Target, the ribonuclease P protein component from Nitrospirota: MVEGLLKTEEPKGESGFRPPKVTLKRLTRPEIRNVFEKGRKVLSSAFVLFFIESRASTPPSYSIQVKKKLGTAAERNRTKRIFREALQRHKLLLKGYQLILIPRSDSKGIGLNDAVDQVMKIFLGMQRKK

Starting nanobody, numbered sequentially along the chain: QVQLQESGGGLVQAGGSLRLSCAASGTIYSNYIDGWYRQAPGKQREWVAGIDSDGDTEYADFVKGRFTISRDNAKNTVFLQMNSLKPEDTAVYYCNRPDKRRVGVNAPWGKGTQVTVSS

Predicted structure:
Amino acid sequence: MVEGLLKTEEPKGESGFRPPKVTLKRLTRPEIRNVFEKGRKVLSSAFVLFFIESRASTPPSYSIQVKKKLGTAAERNRTKRIFREALQRHKLLLKGYQLILIPRSDSKGIGLNDAVDQVMKIFLGMQRKK
Amino acid sequence: QVQLQESGGGLVQAGGSLRLSCAASGTIYSNYIDGWYRQAPGKQREWVAGIDSDGDTEYADFVKGRFTISRDNAKNTVFLQMNSLKPEDTAVYYCNRPDKRRVGVNAPWGKGTQVTVSS
Repeated sequence: MVEGLLKTEEPKGESGFRPPKVTLKRLTRPEIRNVFEKGRKVLSSAFVLFFIESRASTPPSYSIQVKKKLGTAAERNRTKRIFREALQRHKLLLKGYQLILIPRSDSKGIGLNDAVDQVMKIFLGMQRKK
Repeated sequence: QVQLQESGGGLVQAGGSLRLSCAASGTIYSNYIDGWYRQAPGKQREWVAGIDSDGDTEYADFVKGRFTISRDNAKNTVFLQMNSLKPEDTAVYYCNRPDKRRVGVNAPWGKGTQVTVSS
């Protein structure tokens, strides 16, 4: 949450027509450091994921870190948006985690459905083993 | 470990309804998520809906408003009520309960239950 954005905490009226109550939150700098230092690492074909468990009912917290090598600024921004949306599609699966997602360079053309699928596969143990 | 068995699939006309069941046996933990997934021929398995141990639910964009996930804790059973079925819903449907404490550990899939929607 950004302290300079008062009055933007959350809209009211969502309880009437919007079922999801879990929101994604951005990691703070100290939390990013902690995830890198103490978290676990898993790989998919599209990204590297670092993560650490927090309290089970805590909303998921994330950082997406797109390296300059991946592509142009436009390509990096698109990739970040795709993976942010993919994480949002799995809020319940990610609940209780702090995670850092680093897209691999060969994922710069990834579509949303593939990104969503790869996040699911990490948590179901379906990623490439060898 | 938790064993999951899917049932309730079948052949139905477009616009019809089916209710899938997922019976769980074995040790039950308090920090889990149950999910329904589907796989059509030649396609990758895709997530359909989920319900966590707190009772919060989520749905894939393509099924919102037509499907409802629920759980009966006394029977250790998760359901997927599917209404207004379309031919594109034809797939084998699977349930799975990933252990959120063991990310990356393979969770075996069952045989699933076939849903076929005719036009």

All structures and outcomes here are computed predictions of the binding interface, not measurements.

## Round 1: I33Y

The binder's I33, in CDR1, rests against the target's L92 and L93. The short version for I33Y: likely much better binding, and this becomes the parent. Y33 touches the same leucines, and its broad ring probably covers them more fully. Elsewhere, the binder's K100 gains a hydrogen bond to the L93 backbone, while a few contacts drop out, including D56's salt bridge to the target's K95.

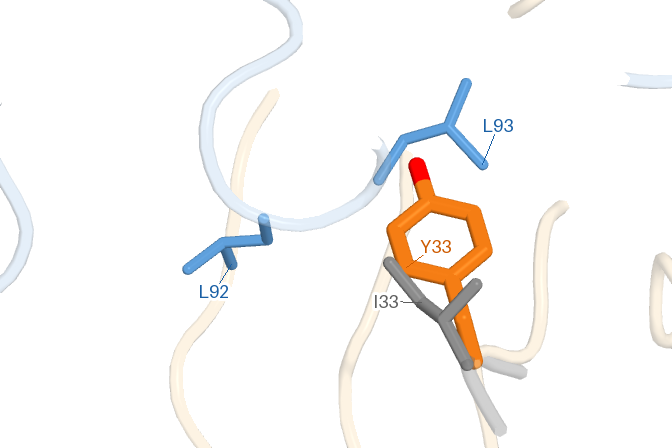
I33Y beside the target's L92 and L93, with the old side chain gray, the new one orange and target residues blue. Throughout, dashed lines are the polar contacts of just the one model drawn; the text goes by what most predictions agree on, which may be fewer bonds.

## Round 2: D52F

In CDR2, D52 touches the target's L92 and forms a salt bridge with K95. Our calculations indicate that D52F strongly disfavors complex formation, so the parent stays. The variant has no reliable predicted placement. Phenylalanine cannot pair with the lysine's charge and may be too bulky here.

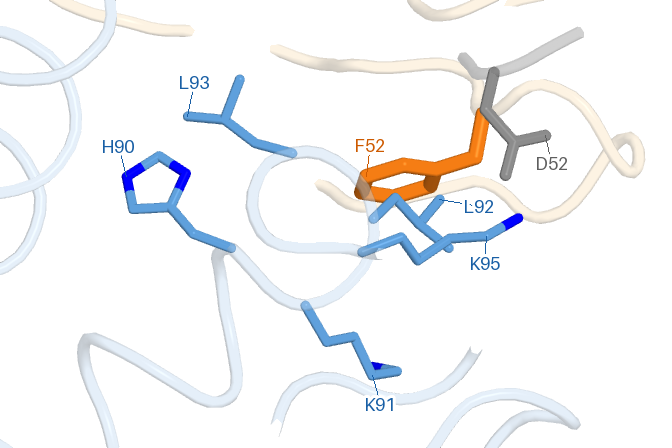
D52F laid onto the parent's pose, near target residues H90 to L93 and K95.

## Round 3: Y33T and V103L

Y33 covers the target's leucine pair, while V103, in CDR3, meets the target's F51, Y97, I122 and F123. Per the model, Y33T with V103L probably lowers affinity, and neither is kept. T33 still touches both leucines and adds a hydrogen bond to the L92 backbone; L103 keeps valine's partners. Losing the ring at 33 may be the cost, but the swaps are not separated.

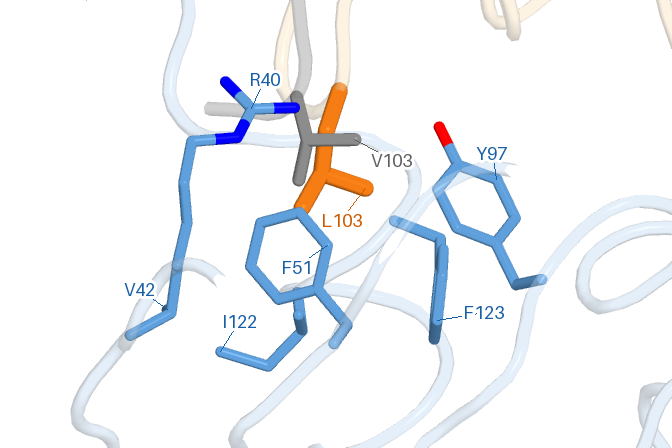
V103L among the target's R40, V42, F51, Y97, I122 and F123.

## Round 4: T57Y

T57, in CDR2, only grazes the target's L92. The T57Y substitution is predicted to reduce affinity and is dropped. The tyrosine merely brushes the target's F17, P19 and L92. The binder repositions and its framework W47 loses the target's H90, so the added bulk seems to disturb more than it contributes.

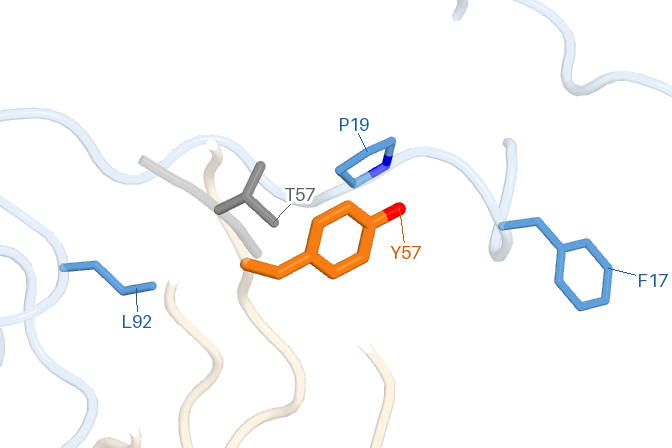
T57Y near the target's F17, P19 and L92.

## Round 5: P98L and N106R

Both sit in CDR3, P98 against the target's L124 and N106 against G125. The entry for P98L with N106R lists the predicted effect on binding as favorable, and both join the parent. L98 reaches F123 as well as L124, while R106 lightly touches L124 and G125. Extra hydrophobic contact is a plausible reason, though neither swap can be credited alone.

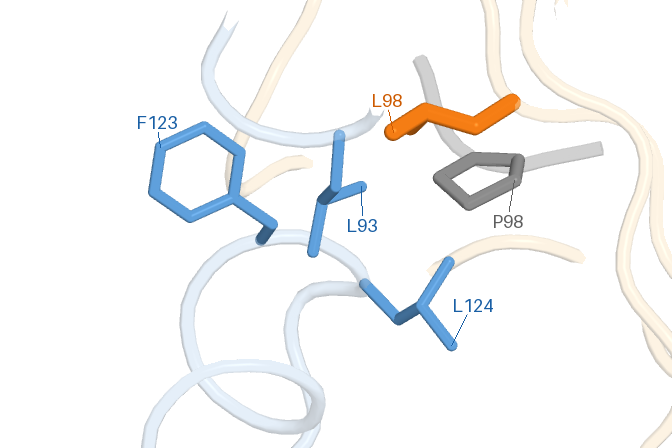
P98L by the target's L93, F123 and L124, with the old binder laid onto the new pose.

## Round 6: D56I and K100Y

D56, in CDR2, leans on the target's L92. K100, in CDR3, hydrogen-bonds to the backbone of the target's L92, L93 and K95, and through its own backbone to Y97. After D56I and K100Y, predicted affinity is far lower, and the parent stands. No dependable complex emerges. Tyrosine probably cannot replace lysine's bonds to backbone oxygens, although D56I may share the blame.

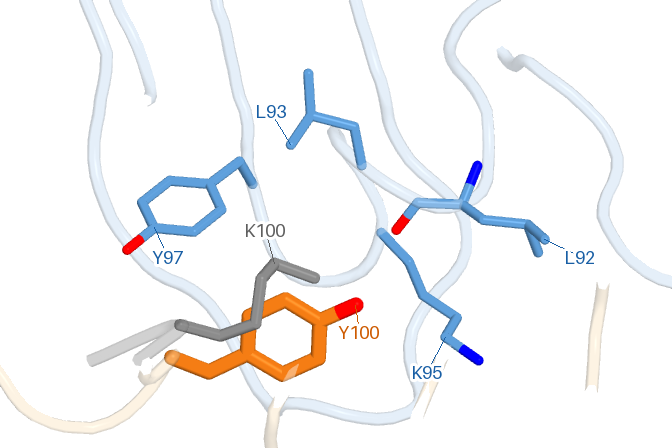
K100Y laid onto the parent's pose, near the target's L92, L93, K95 and Y97.

## Round 7: G104D

G104, in CDR3, makes a backbone-to-backbone hydrogen bond with the target's F123. The short version for G104D: likely worse binding, so glycine stays. D104 forms a salt bridge with the target's R40, but the backbone bond goes and the binder moves. Glycine's small size and flexibility may be what lets the loop lie close.

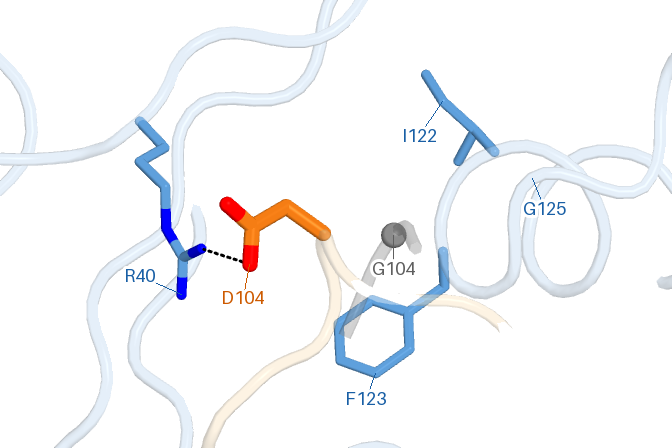
G104D near the target's R40, I122, F123 and G125.

## Round 8: A107S

The backbone of A107, in CDR3, hydrogen-bonds to that of the target's L124. Our calculations indicate that A107S is roughly neutral toward complex formation, and the parent is unchanged. S107 makes no consistent target contact, suggesting that the original bond contributes little.

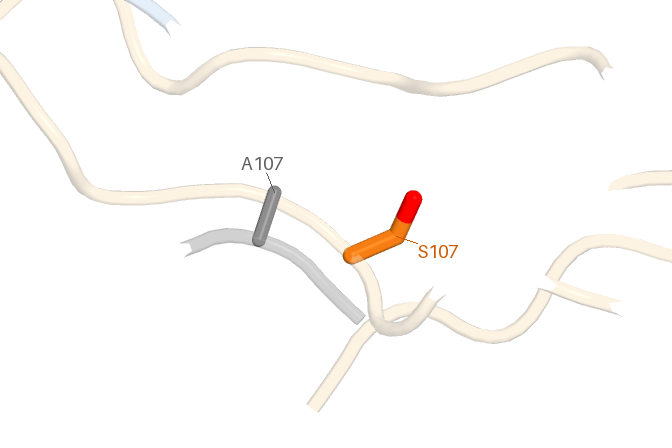
A107S, with the old binder laid onto the new pose and no target residue close enough to draw.

## Round 9: E58L

E58, in CDR2, lies against the target's H90 and L92 and hydrogen-bonds to the backbone of K91, L92 and L93. Per the model, E58L probably lowers affinity sharply, so it is discarded. L58 touches K91 and L92, but its side chain cannot hydrogen-bond, the likely cause. The binder also settles differently, losing the bond from its Q44 to the target's K121.

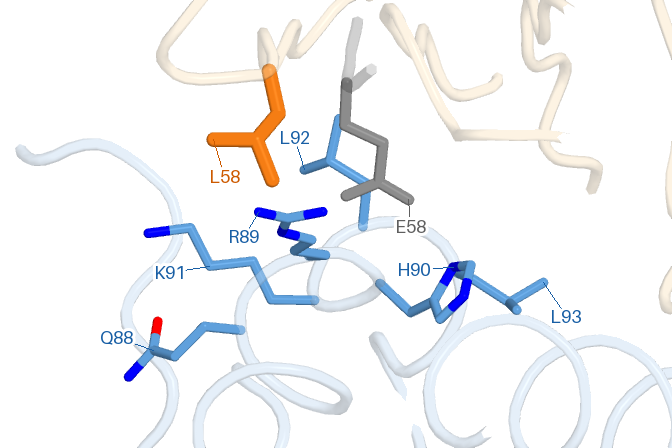
E58L beside target residues Q88 to L93.

## Round 10: V103F

V103 contacts the target's F51, Y97 and F123, and its backbone hydrogen-bonds to R40. The V103F substitution is predicted to enhance affinity and enters the parent. F103 keeps those aromatic neighbors, also presses against R40, V42 and I122, and makes its backbone bond to E53 instead. The ring probably fills this largely hydrophobic patch better, outweighing backbone bonds lost at the binder's K100 and G104.

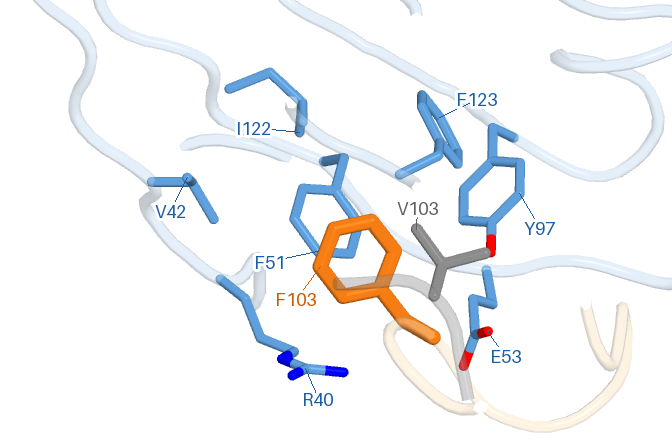
V103F among the target's R40, V42, F51, E53, Y97, I122 and F123.

## Round 11: E58D

E58 still touches the target's H90 and L92 and bonds to the backbone from K91 to L93. The entry for E58D lists the predicted effect on binding as unfavorable, so glutamate stays. D58 touches L92 and forms a salt bridge with K91, but the backbone bonds are gone. Alongside E58L, this suggests the position needs both a carboxylate and glutamate's reach.

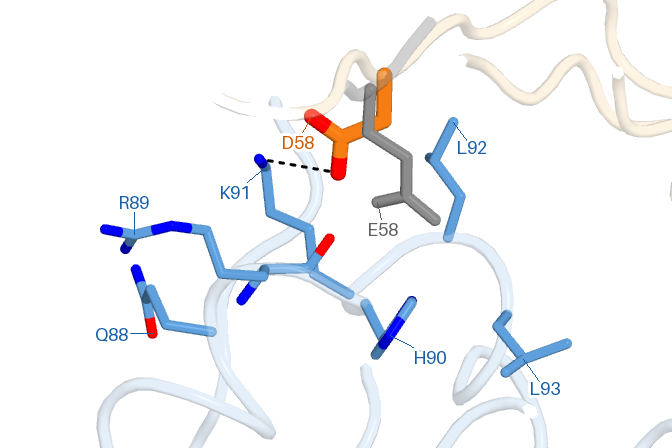
E58D beside target residues Q88 to L93.

## Round 12: N31L

N31, in CDR1, makes only glancing contact with A56 in a target loop. After N31L, predicted affinity is about the same, and the swap is not adopted. L31 sits more firmly on A56, but an alanine probably offers too little surface to matter.

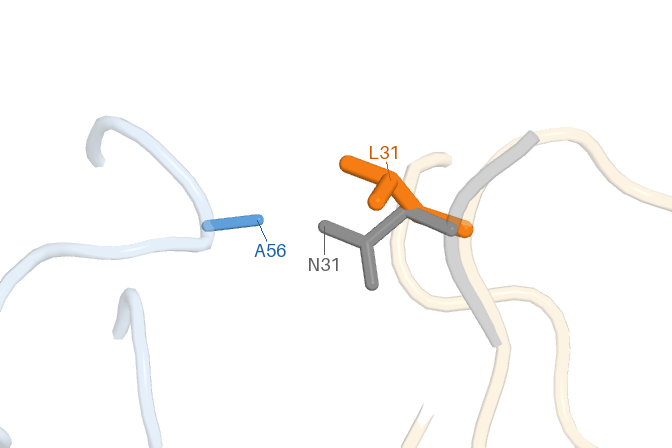
N31L next to the target's A56.

## Round 13: Y33H and F103V

Y33 now contacts the target's M120 as well as L92 and L93, and F103 fills the patch around the target's F51, Y97 and F123. The short version for Y33H with F103V: likely much worse binding, and the parent holds. H33 loses M120, V103 loses V42 and I122, and the binder shifts, taking its W47 off the target's V116 and D117. Undoing round 10 probably explains part of the drop, and the smaller, more polar histidine may add to it.

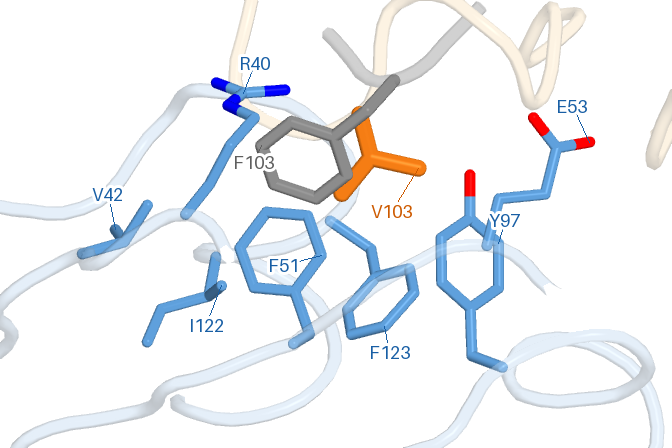
F103V among the target's R40, V42, F51, E53, Y97, I122 and F123.

## Round 14: N31Y

The parent's N31 skims the target's A56. Our calculations indicate that N31Y is essentially neutral toward complex formation, so asparagine remains. Y31 rests on A56 much as leucine does, again suggesting a peripheral position.

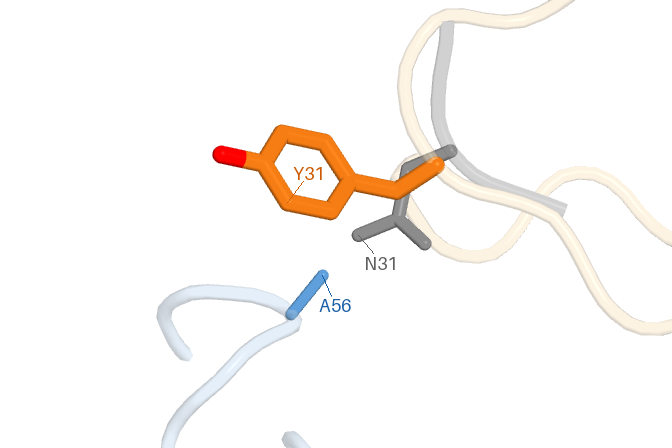
N31Y next to the target's A56.

## Round 15: Y33W and K100S

Y33 spans the target's L92, L93 and M120, and K100 bonds to the backbone of L93 and K95. Per the model, Y33W with K100S probably lowers affinity greatly, and both are set aside. The binder cannot be placed with confidence. Tryptophan may be too large, serine too short, or both.

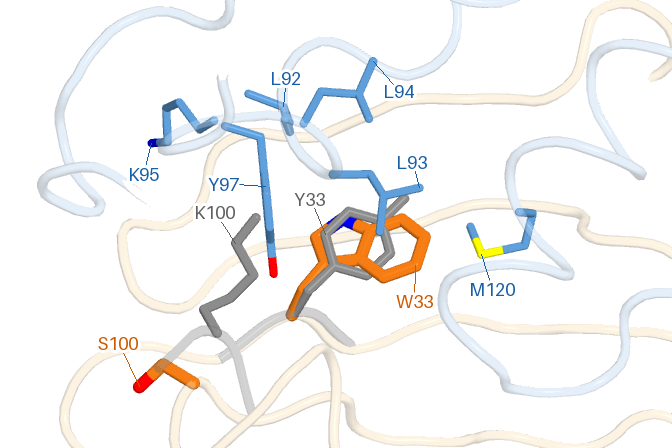
K100S and Y33W laid onto the parent's pose, near the target's L92 to K95, Y97 and M120.

## Round 16: E58H and K100E

E58 and K100 together grip the target's backbone, at K91 to L93 and at L93 and K95 respectively. The E58H and K100E substitutions are predicted to reduce affinity severely and are not kept. The modelled complex is too uncertain to give contacts. Histidine lacks the carboxylate, and glutamate at 100 would likely repel backbone oxygens; either could be responsible.

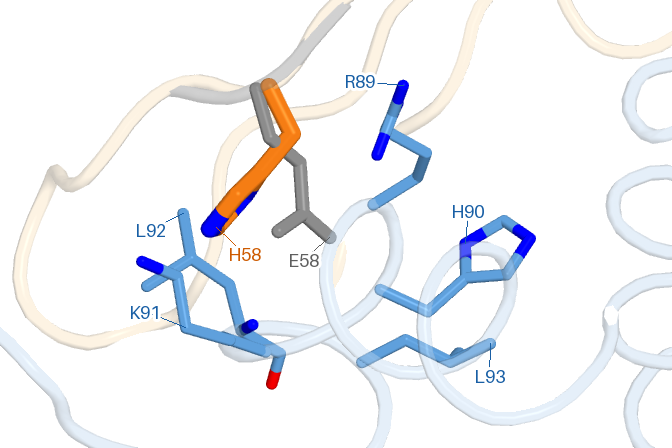
E58H laid onto the parent's pose, beside target residues R89 to L93.

## Round 17: Y33D

Y33 lies across the target's L92, L93 and M120. The entry for Y33D lists the predicted effect on binding as strongly unfavorable, so tyrosine stays. No trustworthy binding arrangement is found. A short, charged side chain probably suits this hydrophobic surface poorly.

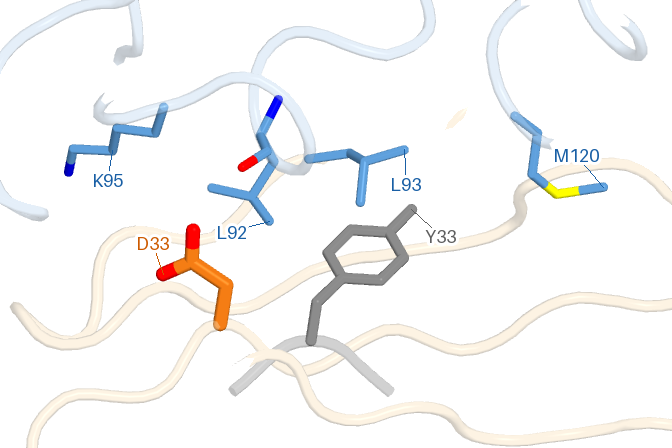
Y33D near the target's L92, L93, K95 and M120.

## The resulting design

The best design is the round 10 parent, carrying I33Y, P98L, V103F and N106R. It has a confidently modelled interface and is predicted to bind far better than the start.

Final sequence: QVQLQESGGGLVQAGGSLRLSCAASGTIYSNYYDGWYRQAPGKQREWVAGIDSDGDTEYADFVKGRFTISRDNAKNTVFLQMNSLKPEDTAVYYCNRLDKRRFGVRAPWGKGTQVTVSS

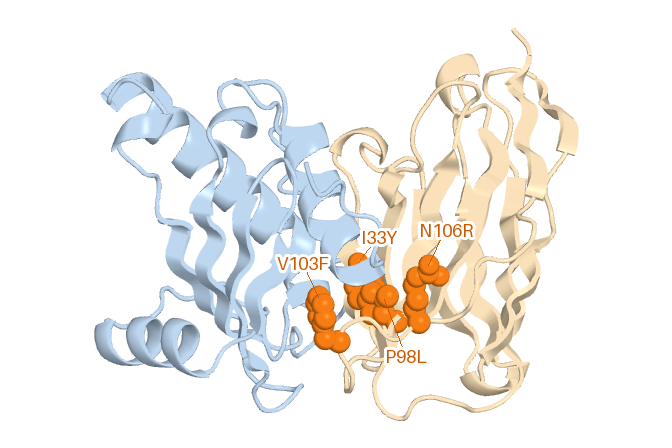
The whole final complex, with the target pale blue, the binder pale orange and side chains that differ from the start as orange spheres.

## What this target wants

The predictions favor aromatic rings at two hydrophobic sites: tyrosine at binder position 33, over the target's L92, L93 and M120, and phenylalanine at 103, against V42, F51, Y97, I122 and F123. The binder's L98 and R106 are favored as a pair, beside the target's F123 and L124. Its framework Y37, W47 and W109 add contact around the target's M120 and L124, though they were never varied.

On the polar side, the predictions favor glutamate at 58 and lysine at 100 to bond with the target's backbone between K91 and K95, although K100 was only changed alongside other swaps. They also favor aspartate at 52, facing the target's K95, and glycine at 104.

They disfavor aspartate at 33, bulky rings at 52 or 57, and trading backbone hydrogen bonds for a salt bridge, as at 58 and 104. The swaps tried at 31 and 107 make little predicted difference.